# A nanobody against a SnoaL-like protein

Our target was a SnoaL-like domain-containing protein from Pseudomonadota.

Target sequence: MTANLEALEQAYRRNGSLYARAMDANEPDLLDGVMTADAVIESPGAVMDGIAAIRACPGMLREMFQSTQHLVHNQTVEQLSDTEARGETYCTASHILPPSGEGQPYSALVWAIRYQDQLRLVDGVWKIAKRALVLDWTETRPVDFSGRQGA

Starting nanobody, numbered sequentially along the chain: QVQLQESGGGTVQPGGSLKLSCSAAPESFRDFLEAGWFRQAPGQEREFVAGIIIYKGTTYYADSVKGRFTISRDNAMNAVYLQMNSVKAEDTAVYYCAALGLHGFAIKWEDLQYWGQGTQVTVSS

The two are predicted to dock like this:
Amino acid sequence: MTANLEALEQAYRRNGSLYARAMDANEPDLLDGVMTADAVIESPGAVMDGIAAIRACPGMLREMFQSTQHLVHNQTVEQLSDTEARGETYCTASHILPPSGEGQPYSALVWAIRYQDQLRLVDGVWKIAKRALVLDWTETRPVDFSGRQGA
Amino acid sequence: QVQLQESGGGTVQPGGSLKLSCSAAPESFRDFLEAGWFRQAPGQEREFVAGIIIYKGTTYYADSVKGRFTISRDNAMNAVYLQMNSVKAEDTAVYYCAALGLHGFAIKWEDLQYWGQGTQVTVSS
Repeated sequence: MTANLEALEQAYRRNGSLYARAMDANEPDLLDGVMTADAVIESPGAVMDGIAAIRACPGMLREMFQSTQHLVHNQTVEQLSDTEARGETYCTASHILPPSGEGQPYSALVWAIRYQDQLRLVDGVWKIAKRALVLDWTETRPVDFSGRQGA
Repeated sequence: QVQLQESGGGTVQPGGSLKLSCSAAPESFRDFLEAGWFRQAPGQEREFVAGIIIYKGTTYYADSVKGRFTISRDNAMNAVYLQMNSVKAEDTAVYYCAALGLHGFAIKWEDLQYWGQGTQVTVSS
């Protein structure tokens, strides 16, 4: 149980890091400690409603992309009540696309993201109850992909 | 503006074959993550037929068409195809191409962002 801003900020930073780890390392079990059971993620074109849908996202990322990397940047968070908070997280999500043909490079599809979050205190743990993904811009660029050589 | 254009529709005999094509303009399918084919018969709801993860090449099929239809895309990613083999009367429908762009995410095939105008396929003896 935490009621002060410093503890809330620490909890929100931990949630951001664990969320990114769950997505990038395909560790959906980590999401149980980050998101509420009834959590909703709203993204362009999709709504993930409930922890079961959210837990499926890391696997879907593996099906769509060679690799992903969610970099969690600056955050702000404010407490609204004893059990509710509102936060914002800047994130750069890079998604590696395999070559489109022989002789073509790997590409990185980069999403510039702001997560706009509603948090709820559940059994002494701050968790994300709603995450709205705001996609500010994208870019695609060729990359040398060394993470899967020899795999 | 992204526009999807289907082609290759027409009349085919039961047991026959037909190949549908979908192109994207002014871009190509390099600017999409997913593409799919749907169909709608008169008086029916639109239903999923086949889907593809553009860059990975992984394909998905409705049970009603498994083993008979094949979704593919060319290596240059200029087009997505639906090869329809062993067609049946119940395959008669308007066929729609759909796709997910680089700016979206979809959990279900029905939630794809862009949709073509459709091409008629009629299976008749």

Every structure and change in binding here came from computer prediction, not laboratory measurement.

## 1. Neighbors in CDR1

We began with Leu33Ile + Glu34Asp, and the modelled interaction got much weaker than with the starting design, our first reference. Leu33 had rested against target Met64, Phe65 and Leu109. Isoleucine, branching closer to the backbone, no longer reached Leu109, a possible cause. Position 34 only brushed target Met64 with either acid.

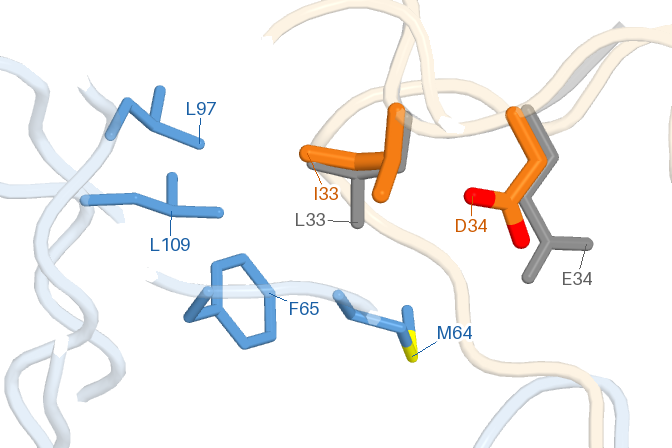
Leu33Ile + Glu34Asp near target Met64, Phe65 and Leu109, with old side chains gray, new ones orange and target residues blue. Only one of the repeated predictions is pictured each time, with dashes for its possible hydrogen bonds; the text counts only contacts that most of the models share.

## 2. CDR1 and CDR3

Leu33Ile + Phe105Met was predicted to weaken binding. Ile33 again missed target Leu109. In CDR3, Met105 kept the backbone hydrogen bond to target Pro44 and the contact with Met48, but traded Met60 and Met64 for Ala46. A broad ring may suit those methionines better, although either swap could have been responsible.

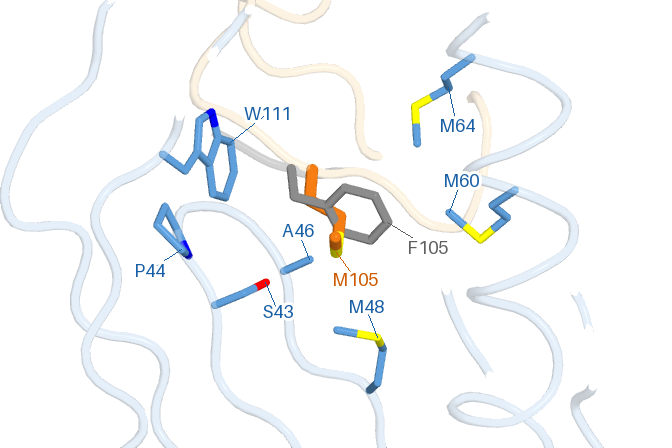
Phe105Met among target Pro44, Ala46, Met48, Met60 and Met64.

## 3. Along CDR3

Leu102Lys + Ile107Thr came out ahead in the prediction and became the reference. Like leucine, Lys102 lay against target Leu109, presumably using its hydrocarbon stem, and its backbone hydrogen-bonded to Trp111. Thr107 retained isoleucine's contacts with target Met48 and Met60. Elsewhere, binder Lys56 picked up target Phe65, while binder Arg30 lost its hydrogen bond to Ser100. Both shifts had also occurred in variant 2, so the contacts left the gain unexplained.

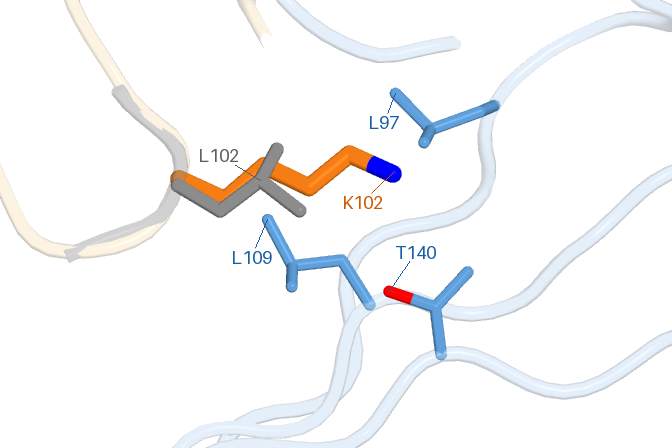
Leu102Lys beside target Leu97, Leu109 and Thr140.

## 4. Positions 100 and 103

With Leu100Met + His103Asn, the modelled interaction got stronger, and we carried both swaps forward. These CDR3 residues barely met the target: position 100 shifted from Met64 toward Gly45, and Asn103 skimmed Pro44, Trp111 and Leu135 but no longer Thr138. The benefit may have been indirect, since binder Glu34 settled against target Met64 and Thr107 against Ala46, though Phe105 left Met48.

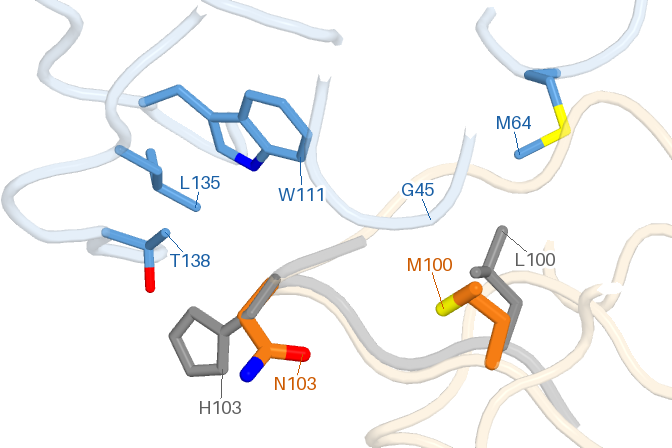
His103Asn + Leu100Met near target Gly45, Met64, Trp111, Leu135 and Thr138.

## 5. CDR2 and CDR3

Tyr60Arg + Gly104Ile was a far poorer predicted binder. In the reference, CDR2's Tyr60 hydrogen-bonded to target Glu63, and CDR3's Gly104 sat lightly by Pro44 and Trp111. The variant could not be placed reliably, so its contacts were unknown. Replacing glycine may have crowded or strained the loop.

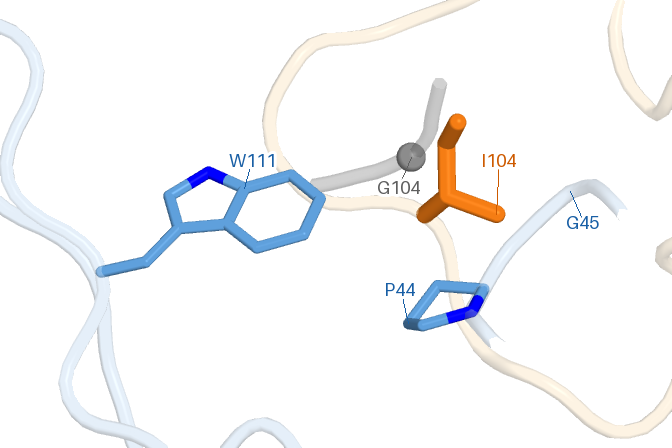
Gly104Ile near target Pro44, Gly45 and Trp111, with the variant laid onto the earlier design's pose.

## 6. Positions 55, 58 and 104

Tyr55Met + Thr58His + Gly104Lys came out far behind in the prediction. CDR2's Tyr55 had covered target Leu97, Pro98 and Ser100, whereas methionine missed Leu97. His58 turned a faint contact with target Glu63 into a hydrogen bond, and Lys104 pressed against Pro44 and Gly45. Notice that new contacts did not guarantee improvement: losing the ring or the flexible glycine may have cost more.

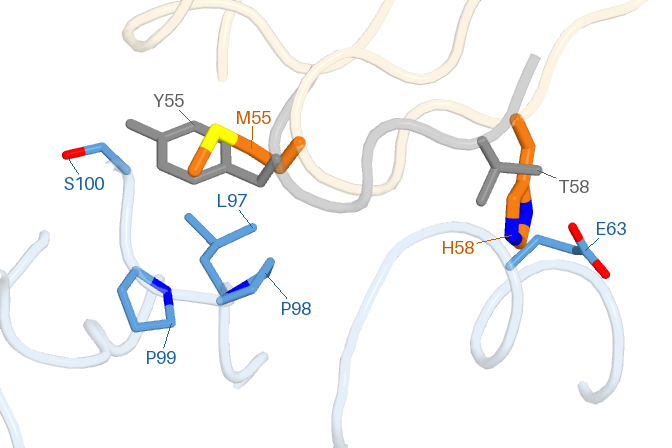
Tyr55Met + Thr58His beside target Glu63, Leu97, Pro98 and Ser100.

## 7. Positions 55, 100 and 102

Tyr55Ile + Met100Ser + Lys102His was expected to be a much weaker binder. It replaced the ring lying on target Leu97 and Pro98, the methionine near Gly45 and the lysine against Leu109. No dependable pose emerged, so we could not trace the loss to any particular contact.

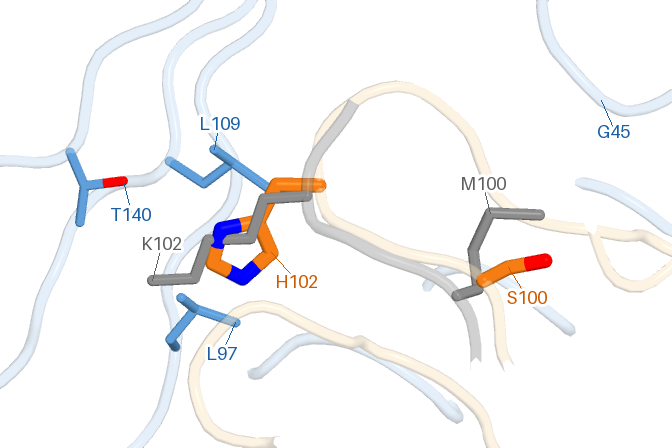
Lys102His + Met100Ser near target Gly45, Leu97, Leu109 and Thr140.

## 8. Across the three loops

Glu34Leu + Tyr60Ala + Asp111Thr left predicted binding about the same, and the reference stayed. Leu34 leaned on target Met64 as glutamate had, and CDR3's position 111 still just grazed Gly45. Ala60 gave up the hydrogen bond to target Glu63, but binder Ile53 now touched that glutamate and Lys56 bonded to its backbone, perhaps compensating. Tyr60 was dispensable, at least in this combination.

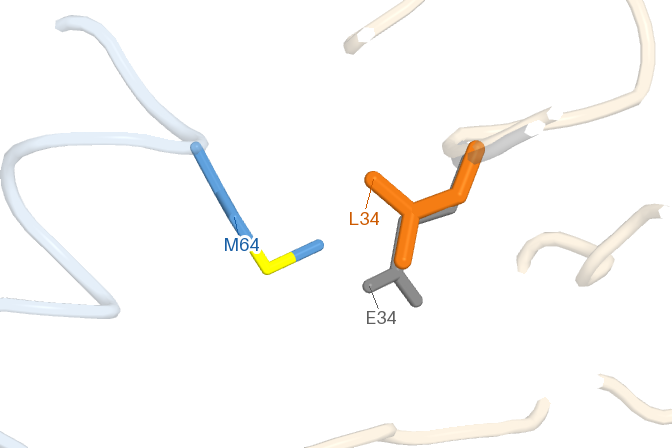
Glu34Leu beside target Met64.

## 9. Aromatic swaps

Tyr55Trp + Asp111Tyr was predicted to weaken binding sharply. Trp55 kept target Leu97 and Pro98 but lost Ser100, as did binder Arg30 and framework Met77. Tyr111 reached target Ala46, while binder Phe105 lost its backbone bond to Pro44. The larger side chains may have nudged the nanobody out of position.

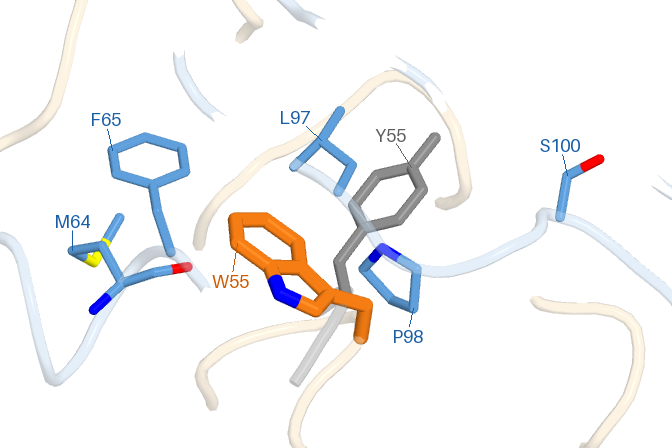
Tyr55Trp near target Leu97, Pro98 and Ser100.

## 10. Positions 33 and 103

The modelled interaction got much weaker with Leu33Val + Asn103Arg. Valine, like isoleucine earlier, kept target Met64 and Phe65 but fell short of Leu109. Arg103 made firmer contact with target Leu135 than asparagine had. Meanwhile, CDR2 loosened at target Met64, Ser100 and Glu63, suggesting a disturbance beyond the swapped sites.

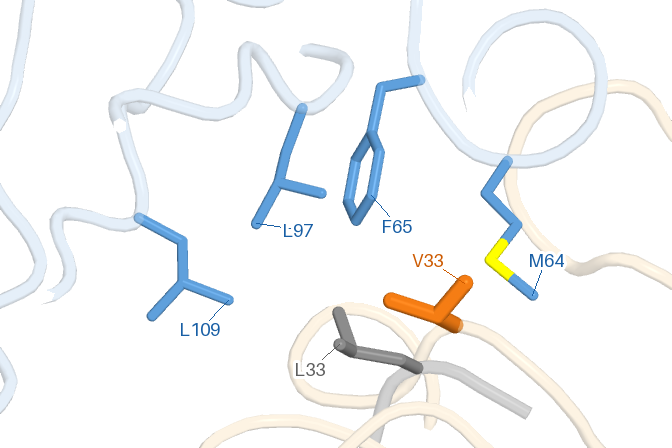
Leu33Val beside target Met64, Phe65, Leu97 and Leu109.

## 11. Positions 56 and 100

Lys56Ser + Met100Leu finished far behind in the prediction. CDR2's Lys56 had stretched along target Met64, Phe65 and Pro98 and hydrogen-bonded to the Arg62 backbone. Little serine merely brushed target Glu63. Leu100, the original residue, made only glancing contact with target Met64, so losing lysine's reach seemed the likelier cause.

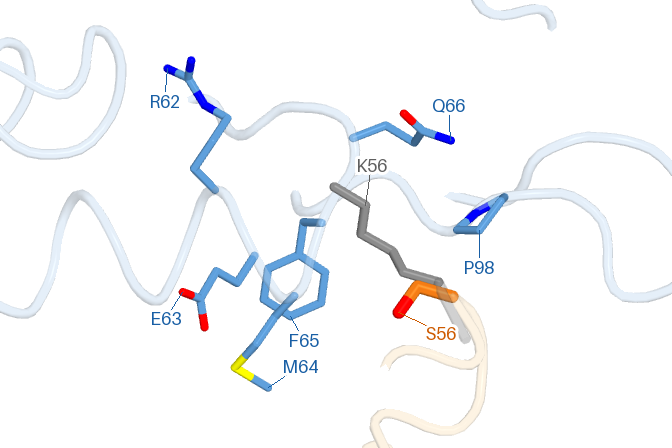
Lys56Ser near target Arg62, Glu63, Met64, Phe65 and Pro98.

## 12. Valines in CDR2

Ile53Val + Tyr55Val gave a much poorer predicted binder. Ile53 had nestled against target Met64, which valine hardly touched. Val55 held target Pro98 but let go of Leu97 and Ser100. Both replacements were hydrophobic, but apparently too small to cover this surface.

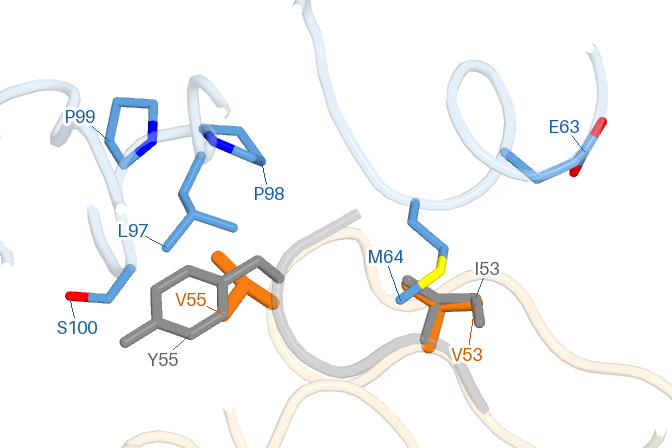
Tyr55Val + Ile53Val near target Met64, Leu97, Pro98 and Ser100.

## 13. CDR1 and CDR2

Phe32Leu + Glu34Arg + Gly57Arg was predicted to strengthen binding and became the new reference. Positions 32 and 57 made no lasting target contact before or after. Arg34 extended glutamate's contact with target Met64 to Met60, plausibly through its longer side chain. Binder Lys56 gained a hydrogen bond to the target's Glu63 backbone, and Phe105 bonded through its backbone to Ser43 and regained Met48, although Thr107 left Ala46 and Met60. No swap could be credited alone.

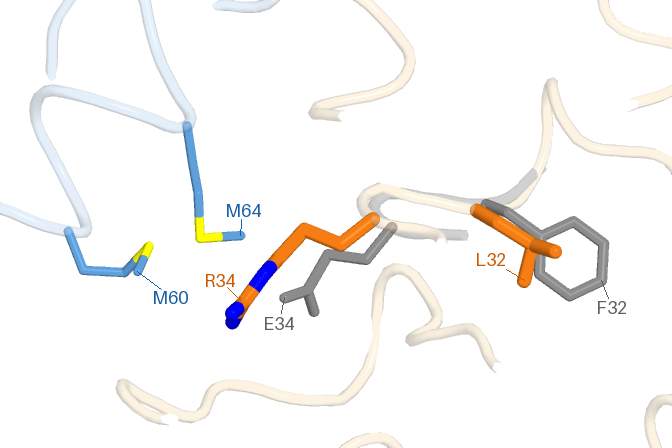
Glu34Arg + Phe32Leu with target Met60 and Met64.

## 14. Positions 56 and 103

With Lys56Arg + Asn103Leu, the modelled interaction became far weaker. Arg56 kept lysine's packing and its bond to the target's Arg62 backbone, exchanged the Glu63 backbone for that of Phe65, and bonded to Gln66. Leu103 sat more firmly than asparagine, against target Leu135 and Thr138. These plausible-looking contacts did not explain the drop.

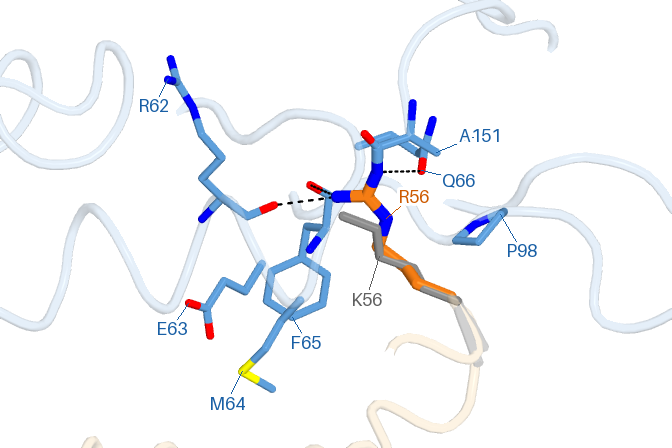
Lys56Arg beside target Arg62, Glu63, Phe65, Gln66 and Pro98.

## 15. Histidine and leucine

Lys56His + Asn103Leu was also expected to be a much weaker binder. The pose was too uncertain to read. Histidine may have lacked lysine's reach toward the backbone of target Arg62 and Glu63, but Leu103, shared with the previous variant, was equally suspect.

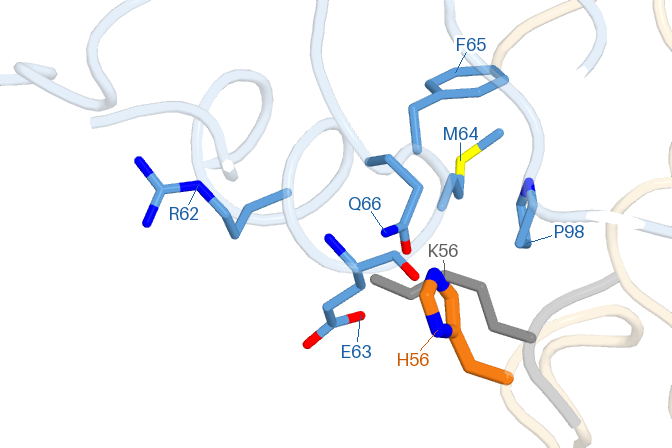
Lys56His near target Arg62, Glu63, Met64 and Phe65.

## 16. Positions 34, 102 and 103

Arg34Glu + Lys102Leu + Asn103His, all returns to starting residues, came out far behind in the prediction. Glu34 lost target Met60, Leu102 matched lysine's contacts, and His103 leaned on Leu135. Binder Lys56 lost its bond to target Glu63, and Phe105 lost Ser43 and Met48. That reversed gains from variant 13, hinting that Arg34 had supported them.

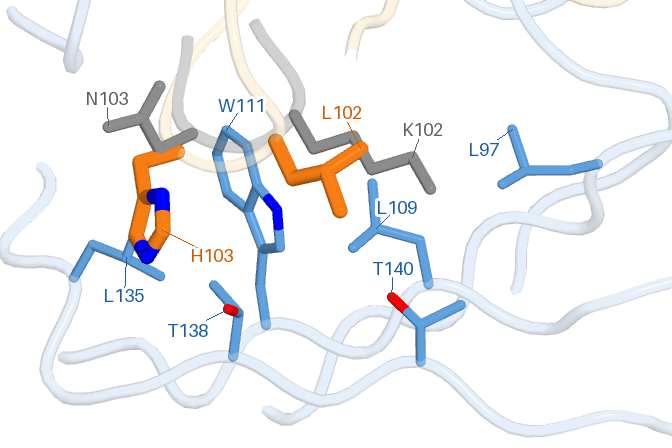
Lys102Leu + Asn103His near target Leu109, Trp111, Leu135 and Thr138.

## What this target wants

The best design was variant 13, carrying Phe32Leu + Glu34Arg + Gly57Arg + Leu100Met + Lys102's parent swap Leu102Lys + His103Asn + Ile107Thr. It was a far better predicted binder than the start, with a confidently modelled interface.

Final sequence: QVQLQESGGGTVQPGGSLKLSCSAAPESFRDLLRAGWFRQAPGQEREFVAGIIIYKRTTYYADSVKGRFTISRDNAMNAVYLQMNSVKAEDTAVYYCAAMGKNGFATKWEDLQYWGQGTQVTVSS

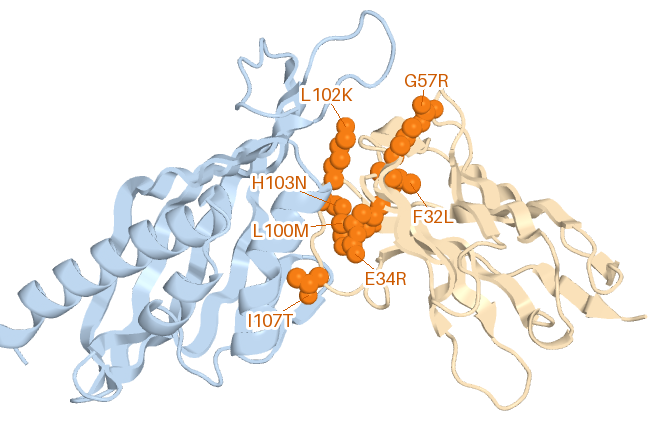
The final complex, with the target pale blue, the binder pale orange and side chains that differ from the start as orange spheres.

The predictions favored covering the target's methionine-rich patch. Binder Phe105 spread its ring across target Met48, Cys57, Met60, Leu61 and Met64 while its backbone bonded to Ser43 and Pro44. Around it, hydrophobic Leu33 and Ile53 and the long Arg34 converged on target Met64, and small Thr107 met Ala56 and Cys57.

They also favored tyrosine at binder position 55, over target Leu97, Pro98 and Ser100, and lysines able to pack with their stems: Lys56 along Phe65 and Pro98, bonding to the Arg62 and Glu63 backbone, and Lys102 against Leu109, with its backbone bonded to Trp111. Tyr60's bond to target Glu63 appeared negotiable.

Since swaps always came in groups, the cautions are provisional. The predictions argued against isoleucine or valine at binder position 33, replacing Tyr55 or Lys56, and putting bulk in place of Asn103 or Gly104, even where it added contacts.